Fitting a minibinder to a DUF4349 protein

This site on a bacterial DUF4349 domain-containing protein poses a mixed chemical problem: greasy helical surfaces lie beside arginines and acids, so a binder must bury the former while accommodating the charges. Nothing here is measured; all structures and effects on binding are predictions.

Target sequence: MRRSTFASLVLMTAIVVGGACSDTTMTGPTPSLNEASVDLVPAAGTAGTDRYVPLLERVLRRAVTVVRESRGDDAATRIVTEYRRLRREVAAARETEDQELIREKVSQLESFSGRVALRVFDTPVARRVLRYATAELESLGSRLRSASGAGQDVSRLADGARRASRYIRAAQTAAANERPLAVLLHAAHAADLLARLQAAL

Starting binder, 77 residues: YKEFLIKKFGFSESSLEIVFKELGLKDNEKDVEDLSDYIEILMSLHKPLGRFIQRLIKKGGEEGIKILIEFLKVLMQ

Predicted complex (target, then binder):
């Protein structure tokens, strides 16, 4: 059941992009997740590992390439190694028939996979989301002014708009520092908040 | 087959036509299932991002659908 696996991850996981590299270096042969890395595709039908998992792994292979180019081979190898470890833990948990353990291990794999996959998004996408969020803040400001002029108490919604403005400023700072993932996450946070505030009017 | 996506995600017919045209997709089982899976992946990566994507699909208008298409183009490369 693909929906139950990913729906659980979305509910509980705040994906934080960590940039720190470990000083620990793997010395053995380093498998690549590039175009020839077909060993990431499940060989047999593990529950929840149908065609969805191959598509996710295609995205993850591209994300690993981005990491290799920006942070070096050791960082990319650590990601591949951790992904394979988490995959093995899920497989082992499924053999136990302990549904809570299975859910826990799947959640860990999905959270890690999400953090890695986010690396594929580039500066144009991030900037477009920031422009969208900025326009939504301007639209909300106009609507709040109109509602206030009509006698509505908008103080709580105005507080929300100030919070969204802080996310937008954080995204603008990230853009100035050439950090497109941080731009995307801050701008998406702002846009999500703004949509809820607009709906409350 | 497009009806599945309308029911599952809340696309309008016009928005979905734009998505299929810009992504080069055809109204068949394989392309519909692939698109559905990529949207689910996209929505699962980061909770605020997922909610934002959902709203783009339902209420984003033409600009919102263009943003969704940009995400999907990157994801599906």
């Amino acid at each position: 059941m693909r929906r139950s696996t990913f729906a659980s991850l979305v509910l509980m996981t705040a994906i934080v992009v960590g940039g720190a590299c470990s000083d620990t270096t793997m010395t053995g042969p380093t498998p690549s997740l590039n175009e020839a890395s077909v060993d990431l595709v499940p060989a047999a039908g593990t529950a929840g590992t149908d065609r969805y998992v191959p598509l996710l792994e295609r995205v993850l292979r591209r994300a690993v390439t981005v990491v290799r180019e920006s942070r070096g081979d050791d960082a990319a190898t650590r990601i591949v190694t951790e992904y394979r470890r988490l995959r093995r833990e899920v497989a082992a948990a499924r053999e136990t028939e302990d549904q809570e353990l299975i859910r826990e291990k799947v959640s860990q794999l999905e959270s890690f996979s999400g953090r890695v996959a986010l690396r594929v998004f580039d500066t144009p996408v991030a900037r477009r989301v920031l422009r969208y969020a900025t326009a939504e803040l301007e639209s909300l400001g106009s609507r709040l002014r109109s509602a206030s002029g009509a006698g509505q108490d908008v103080s709580r919604l105005a507080d929300g708009a100030r919070r969204a403005s802080r996310y937008i400023r954080a995204a603008q700072t990230a853009a100035a520092n050439e950090r497109p993932l941080a731009v995307l996450l801050h701008a998406a946070h702002a846009a999500d908040l703004l949509a809820r505030l607009q709906a409350a009017l | 087959y497009k009806e599945f996506l309308i029911k599952k995600f809340g696309f309008s017919e016009s928005s979905l036509e734009i998505v299929f045209k810009e992504l080069g997709l055809k109204d068949n089982e394989k392309d519909v299932e692939d698109l559905s899976d990529y949207i689910e992946i996209l929505m699962s990566l980061h909770k605020p991002l997922g909610r934002f994507i959902q709203r783009l699909i339902k209420k984003g208008g033409e600009e919102g659908i263009k943003i969704l298409i940009e995400f999907l183009k990157v994801l599906m490369q």

Each trial modifies the running best, initially this starting design, and is compared with it. Substitutions are always in the binder, and the residues they contact belong to the target.

Problem: Ile41 packs against the target's Tyr52, Leu55 and Leu56, Glu63 pairs with Arg128 and touches Tyr132, and Gln77 hydrogen-bonds to Arg62. What happens to binding with serine in place of Ile41, tyrosine in place of Glu63 and methionine in place of Gln77?

Solution: Binding probably deteriorates. Serine reaches only Tyr52, tyrosine keeps only Tyr132, and methionine loses the hydrogen bond. Reduced nonpolar burial and lost polar pairings could both contribute.

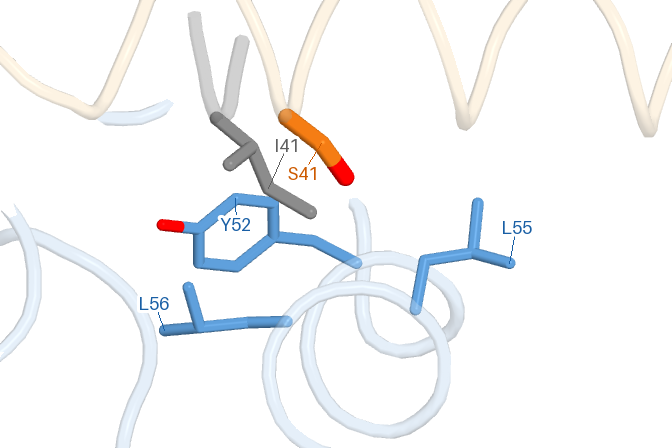
Serine in place of Ile41 near the target's Tyr52, Leu55 and Leu56, with the old side chain gray, the new orange and target residues blue. The close-ups each come from a single predicted structure, whose polar contacts are dashed; the text goes by what most predictions agree on, which may be fewer bonds.

Problem: Asp34 forms a salt bridge with the target's Arg51, Lys47 has no lasting contact, and Gln77 bonds to Arg62. How do methionine in place of Asp34, valine in place of Lys47 and serine in place of Gln77 look for binding?

Solution: Unremarkable, with predicted binding about unchanged. Serine preserves the Arg62 bond, while methionine and valine find no stable partner. The lost salt bridge seems dispensable.

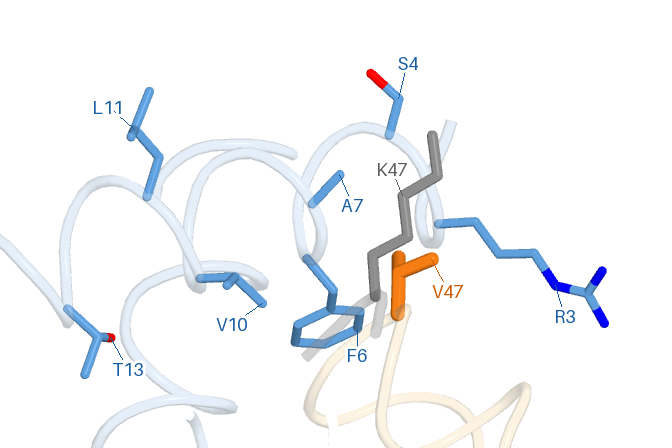
Valine in place of Lys47, with the target's Phe6, Ala7 and Val10.

Problem: Asp37 pairs with the target's Arg51 and touches Tyr52 and Leu55, Glu40 grazes Tyr52, and Glu70 pairs with Arg128. Could you say whether tyrosine in place of Asp37, serine in place of Glu40 and serine in place of Glu70 are likely to hurt?

Solution: No, they should actually help, and this becomes the running best. Tyr37 lies against Arg51, Tyr52 and Leu55 and hydrogen-bonds to the Thr49 backbone; both serines make only glancing contact. Aromatic packing may outweigh two lost salt bridges, though no substitution is tested alone.

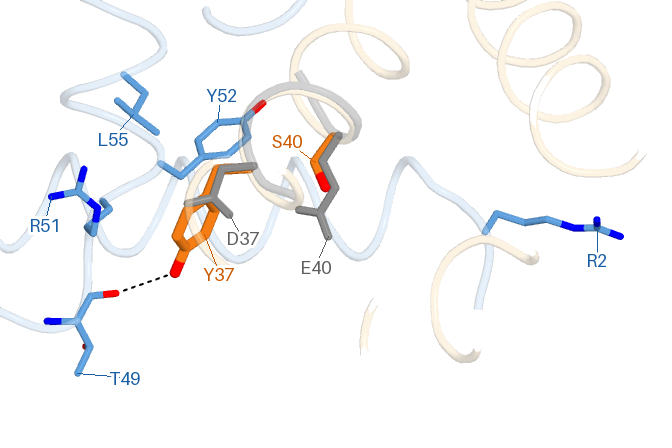
Tyrosine in place of Asp37 and serine in place of Glu40, with the target's Thr49, Arg51, Tyr52 and Leu55.

Problem: Lys30 sits near the target's like-charged Arg51, Leu49 touches Ala188, and Phe52 contacts Val129, Tyr132 and Ala191. What happens with tryptophan in place of Lys30, isoleucine in place of Leu49 and leucine in place of Phe52?

Solution: Binding probably stays level. The binder shifts, isoleucine meets Leu184, leucine retains only Tyr132, and tryptophan has no settled contact. Relief of charge repulsion may offset thinner packing.

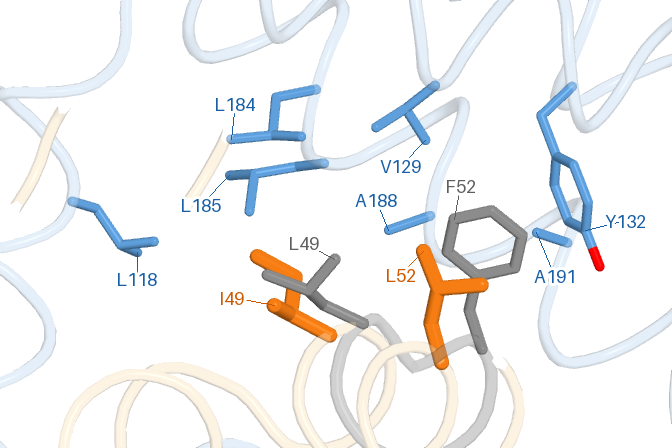
Leucine in place of Phe52 and isoleucine in place of Leu49, with the target's Tyr132, Leu184 and Ala188.

Problem: Ser40 brushes the target's Tyr52, and the loop residue His46 rests on Leu185. How do glutamate in place of Ser40 and aspartate in place of His46 look?

Solution: Unremarkable; modelled binding is much the same. Both contacts persist, suggesting these spots are exposed enough to tolerate charge.

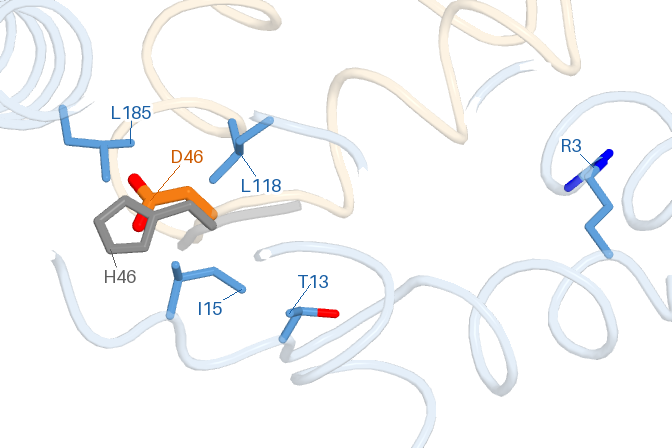
Aspartate in place of His46, with the target's Leu118 and Leu185.

Problem: Tyr37 bonds to the target's Thr49, the binder's Arg51 pairs with Asp192, and Leu75 packs against Val59 and Phe121. Are phenylalanine in place of Tyr37, glutamine in place of Arg51 and alanine in place of Leu75 likely to hurt?

Solution: Yes, they likely do. Phenylalanine keeps the ring contacts without the hydrogen bond, glutamine gives up the salt bridge, and alanine retains only a backbone bond to Arg62. Any of these losses could matter.

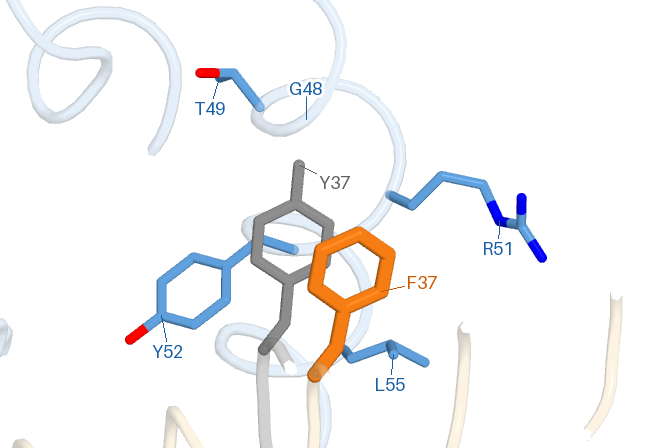
Phenylalanine in place of Tyr37, with the target's Thr49, Arg51, Tyr52 and Leu55.

Problem: Tyr37 covers the target's Arg51, Tyr52 and Leu55, while Leu75 meets Val59 and Phe121. What happens with tryptophan in place of Tyr37 and tryptophan in place of Leu75?

Solution: Binding probably deteriorates sharply. Trp37 loses Thr49 and Arg51; Trp75 gains Val120 but drops the backbone bond to Arg62. The binder's Leu45 also loses Gly114 and Phe121, suggesting that the bulky rings disturb neighbouring packing.

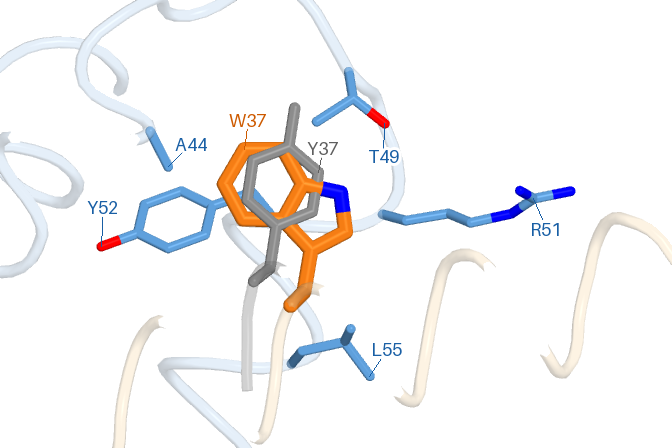
Tryptophan in place of Tyr37, with the target's Thr49, Arg51, Tyr52 and Leu55.

Problem: Pro48 touches the target's His189, Phe52 contacts Val129, Tyr132 and Ala191, and Leu56 leans on Tyr132. How do serine in place of Pro48, isoleucine in place of Phe52 and isoleucine in place of Leu56 look?

Solution: Unremarkable, with little change expected in binding. The binder repositions, serine hydrogen-bonds to Asp192, Ile52 meets Ala188, Ala191 and Asp192, and Ile56 only skims Tyr132. This region seems to accept alternative packing arrangements.

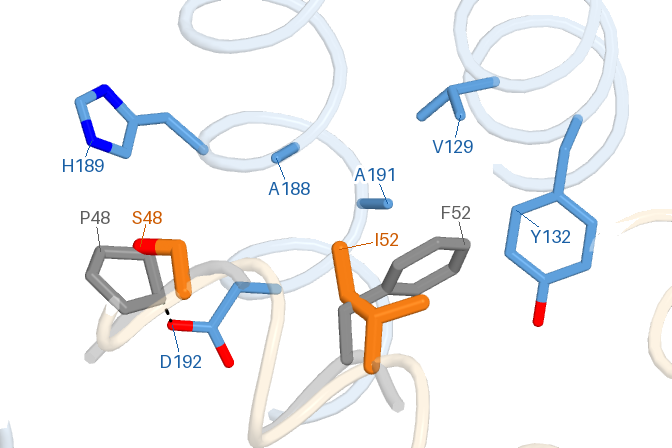
Isoleucine in place of Phe52 and serine in place of Pro48, with the target's Tyr132, Ala188, His189 and Asp192.

Problem: Arg55 pairs with the target's Asp192 and touches Ala195 and the like-charged Arg196; Ile67 contacts Arg128 and Tyr132. Are histidine in place of Arg55 and valine in place of Ile67 likely to hurt?

Solution: No, they should help, and both are carried forward in the running best. Histidine touches only Ala195, valine keeps both contacts, and the binder shifts, its Lys59 now pairing with the target's Glu136. A mostly neutral histidine may ease repulsion from Arg196, although valine's share is unknown.

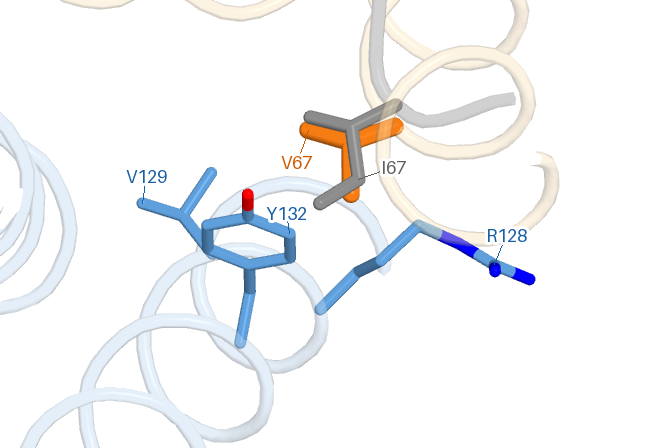
Valine in place of Ile67, with the target's Arg128, Val129 and Tyr132.

Problem: Leu42 packs against the target's Phe121, and Glu63 now only grazes Tyr132. What happens with phenylalanine in place of Leu42 and leucine in place of Glu63?

Solution: Binding probably deteriorates greatly. Phenylalanine still meets Phe121 and leucine packs against Tyr132, so the contacts leave the drop unexplained.

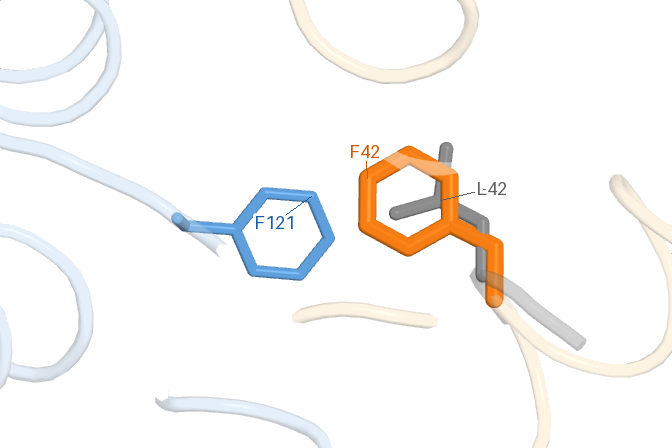
Phenylalanine in place of Leu42, with the target's Phe121.

Problem: Ile41 contacts the target's Tyr52, Leu55 and Leu56; Leu45 contacts Gly114, Ala117, Leu118 and Phe121; Leu75 contacts Val59 and Phe121. How does phenylalanine in place of each look?

Solution: Poor; predicted binding deteriorates. Phe45 keeps its partners, but Phe41 trades Tyr52 and Leu55 for Val59 and Ala117, and Phe75 gains Val120 while losing the Arg62 backbone bond. The binder moves and its Tyr38 stops bonding to the target's Arg58, perhaps because three rings overfill the interface.

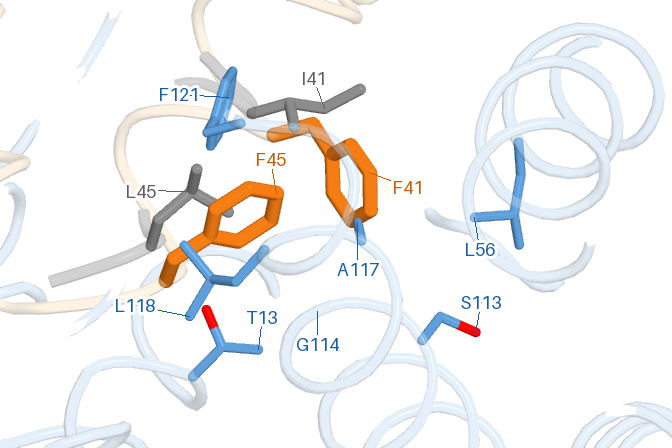
Phenylalanine in place of both Leu45 and Ile41, with the target's Leu56, Ala117, Leu118 and Phe121.

Problem: Ser40 now rests on the target's Tyr52, His55 on Ala195, and Leu75 on Val59 and Phe121. Are glutamate in place of Ser40, lysine in place of His55 and phenylalanine in place of Leu75 likely to hurt?

Solution: Yes, binding likely suffers. Glutamate hardly reaches Tyr52, and phenylalanine adds Val120. Lysine pairs with Asp192 but approaches Arg196, and the binder's Lys59 loses Glu136. Renewed repulsion or crowding at position 75 may be responsible.

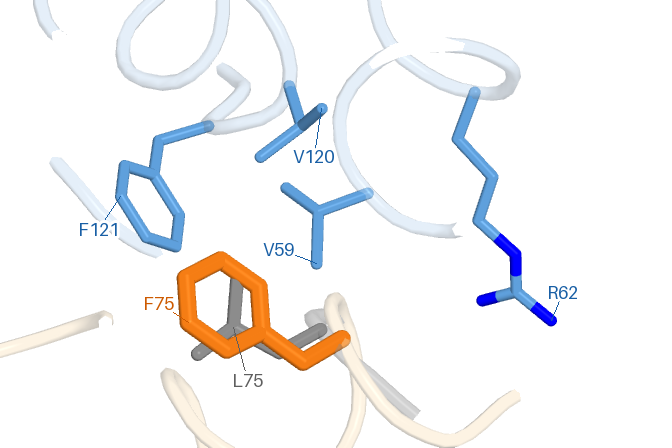
Phenylalanine in place of Leu75, with the target's Val59, Arg62, Val120 and Phe121.

Problem: Leu56 touches the target's Tyr132, Glu63 grazes it, and Phe71 contacts Phe121, Val125, Val129 and Leu184. What happens with phenylalanine in place of Leu56, arginine in place of Glu63 and methionine in place of Phe71?

Solution: Binding probably deteriorates. Phe56 keeps Tyr132, and arginine bonds to the Tyr132 backbone and Glu136, but methionine loses Val129 and Leu184. The new polar bonds may not repay the lost nonpolar burial.

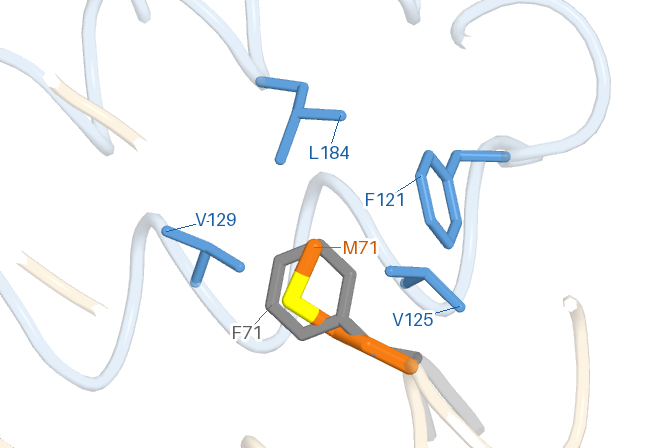
Methionine in place of Phe71, with the target's Phe121, Val125, Val129 and Leu184.

Problem: Leu42 and Val74 both contact the target's Phe121, and Val74 also touches Val120. How do tyrosine in place of Leu42 and serine in place of Val74 look?

Solution: Very poor; computed binding falls steeply. Both keep Phe121, but serine loses Val120, and the binder shifts so that its Ile41 leaves the target's Tyr52 and Leu55. A ring at position 42 may be too bulky, and serine is a poor match for this greasy patch.

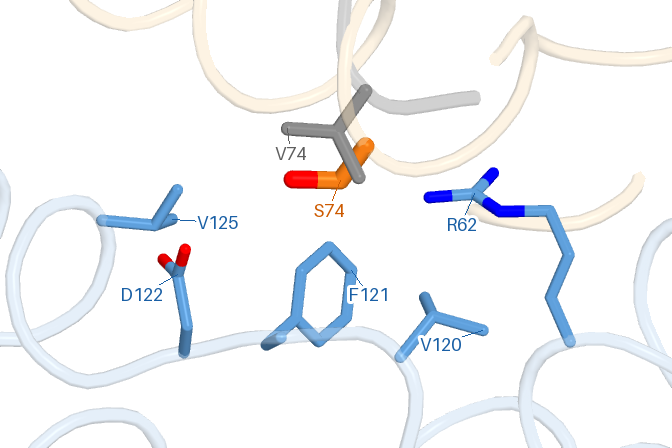
Serine in place of Val74, with the target's Arg62, Val120 and Phe121.

Problem: Lys8 brushes the target's Leu40, Glu33 pairs with Arg51, and Tyr37 covers Arg51, Tyr52 and Leu55, now without its Thr49 bond. Are arginine in place of Lys8, glutamine in place of Glu33 and phenylalanine in place of Tyr37 likely to hurt?

Solution: No, the interaction probably stays about the same. Arginine remains peripheral, glutamine loses the salt bridge, and phenylalanine keeps the packing and adds Gly48. The ring appears to matter more than its hydroxyl.

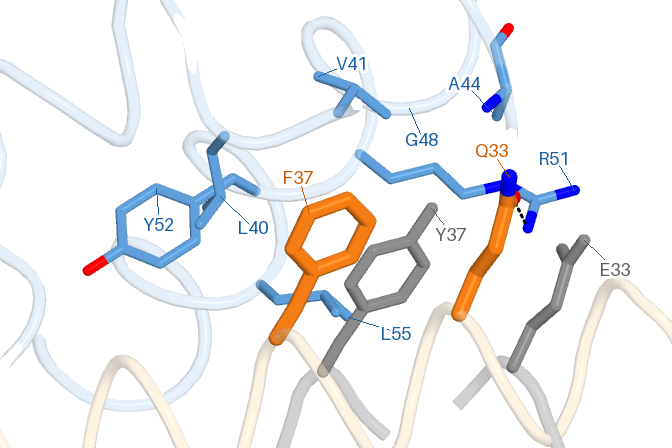
Phenylalanine in place of Tyr37 and glutamine in place of Glu33, with the target's Gly48, Arg51, Tyr52 and Leu55.

The overall best design carries Tyr37, Ser40, His55, Val67 and Ser70. It is predicted to bind better than the start, with a confidently modelled interface.

Final binder: YKEFLIKKFGFSESSLEIVFKELGLKDNEKDVEDLSYYISILMSLHKPLGRFIQHLIKKGGEEGIKVLISFLKVLMQ

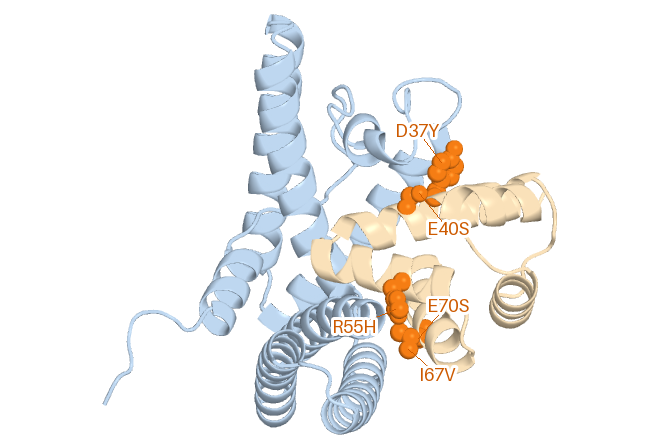
The final complex, with the target pale blue, the binder pale orange and side chains differing from the start as orange spheres.

The predictions favor a close-fitting nonpolar core: the binder's Ile41 against the target's Tyr52, Leu55 and Leu56, and its Leu42, Leu45, Phe71, Val74 and Leu75 around the target's Phe121. They also favor a single aromatic ring at binder position 37, histidine rather than a full positive charge at 55, and valine at 67, with Lys59 reaching the target's Glu136. Salt bridges to the target's Arg51 look individually expendable, and binder positions 46, 48, 49 and 52 tolerate some variation.

Predicted binding worsens in every trial that puts a ring at binder position 42, alters Ile41 or Leu75, replaces Glu63, or swaps out Phe71 or Val74. Because substitutions always come in groups, these are changes to avoid provisionally, with no single one shown to be the cause.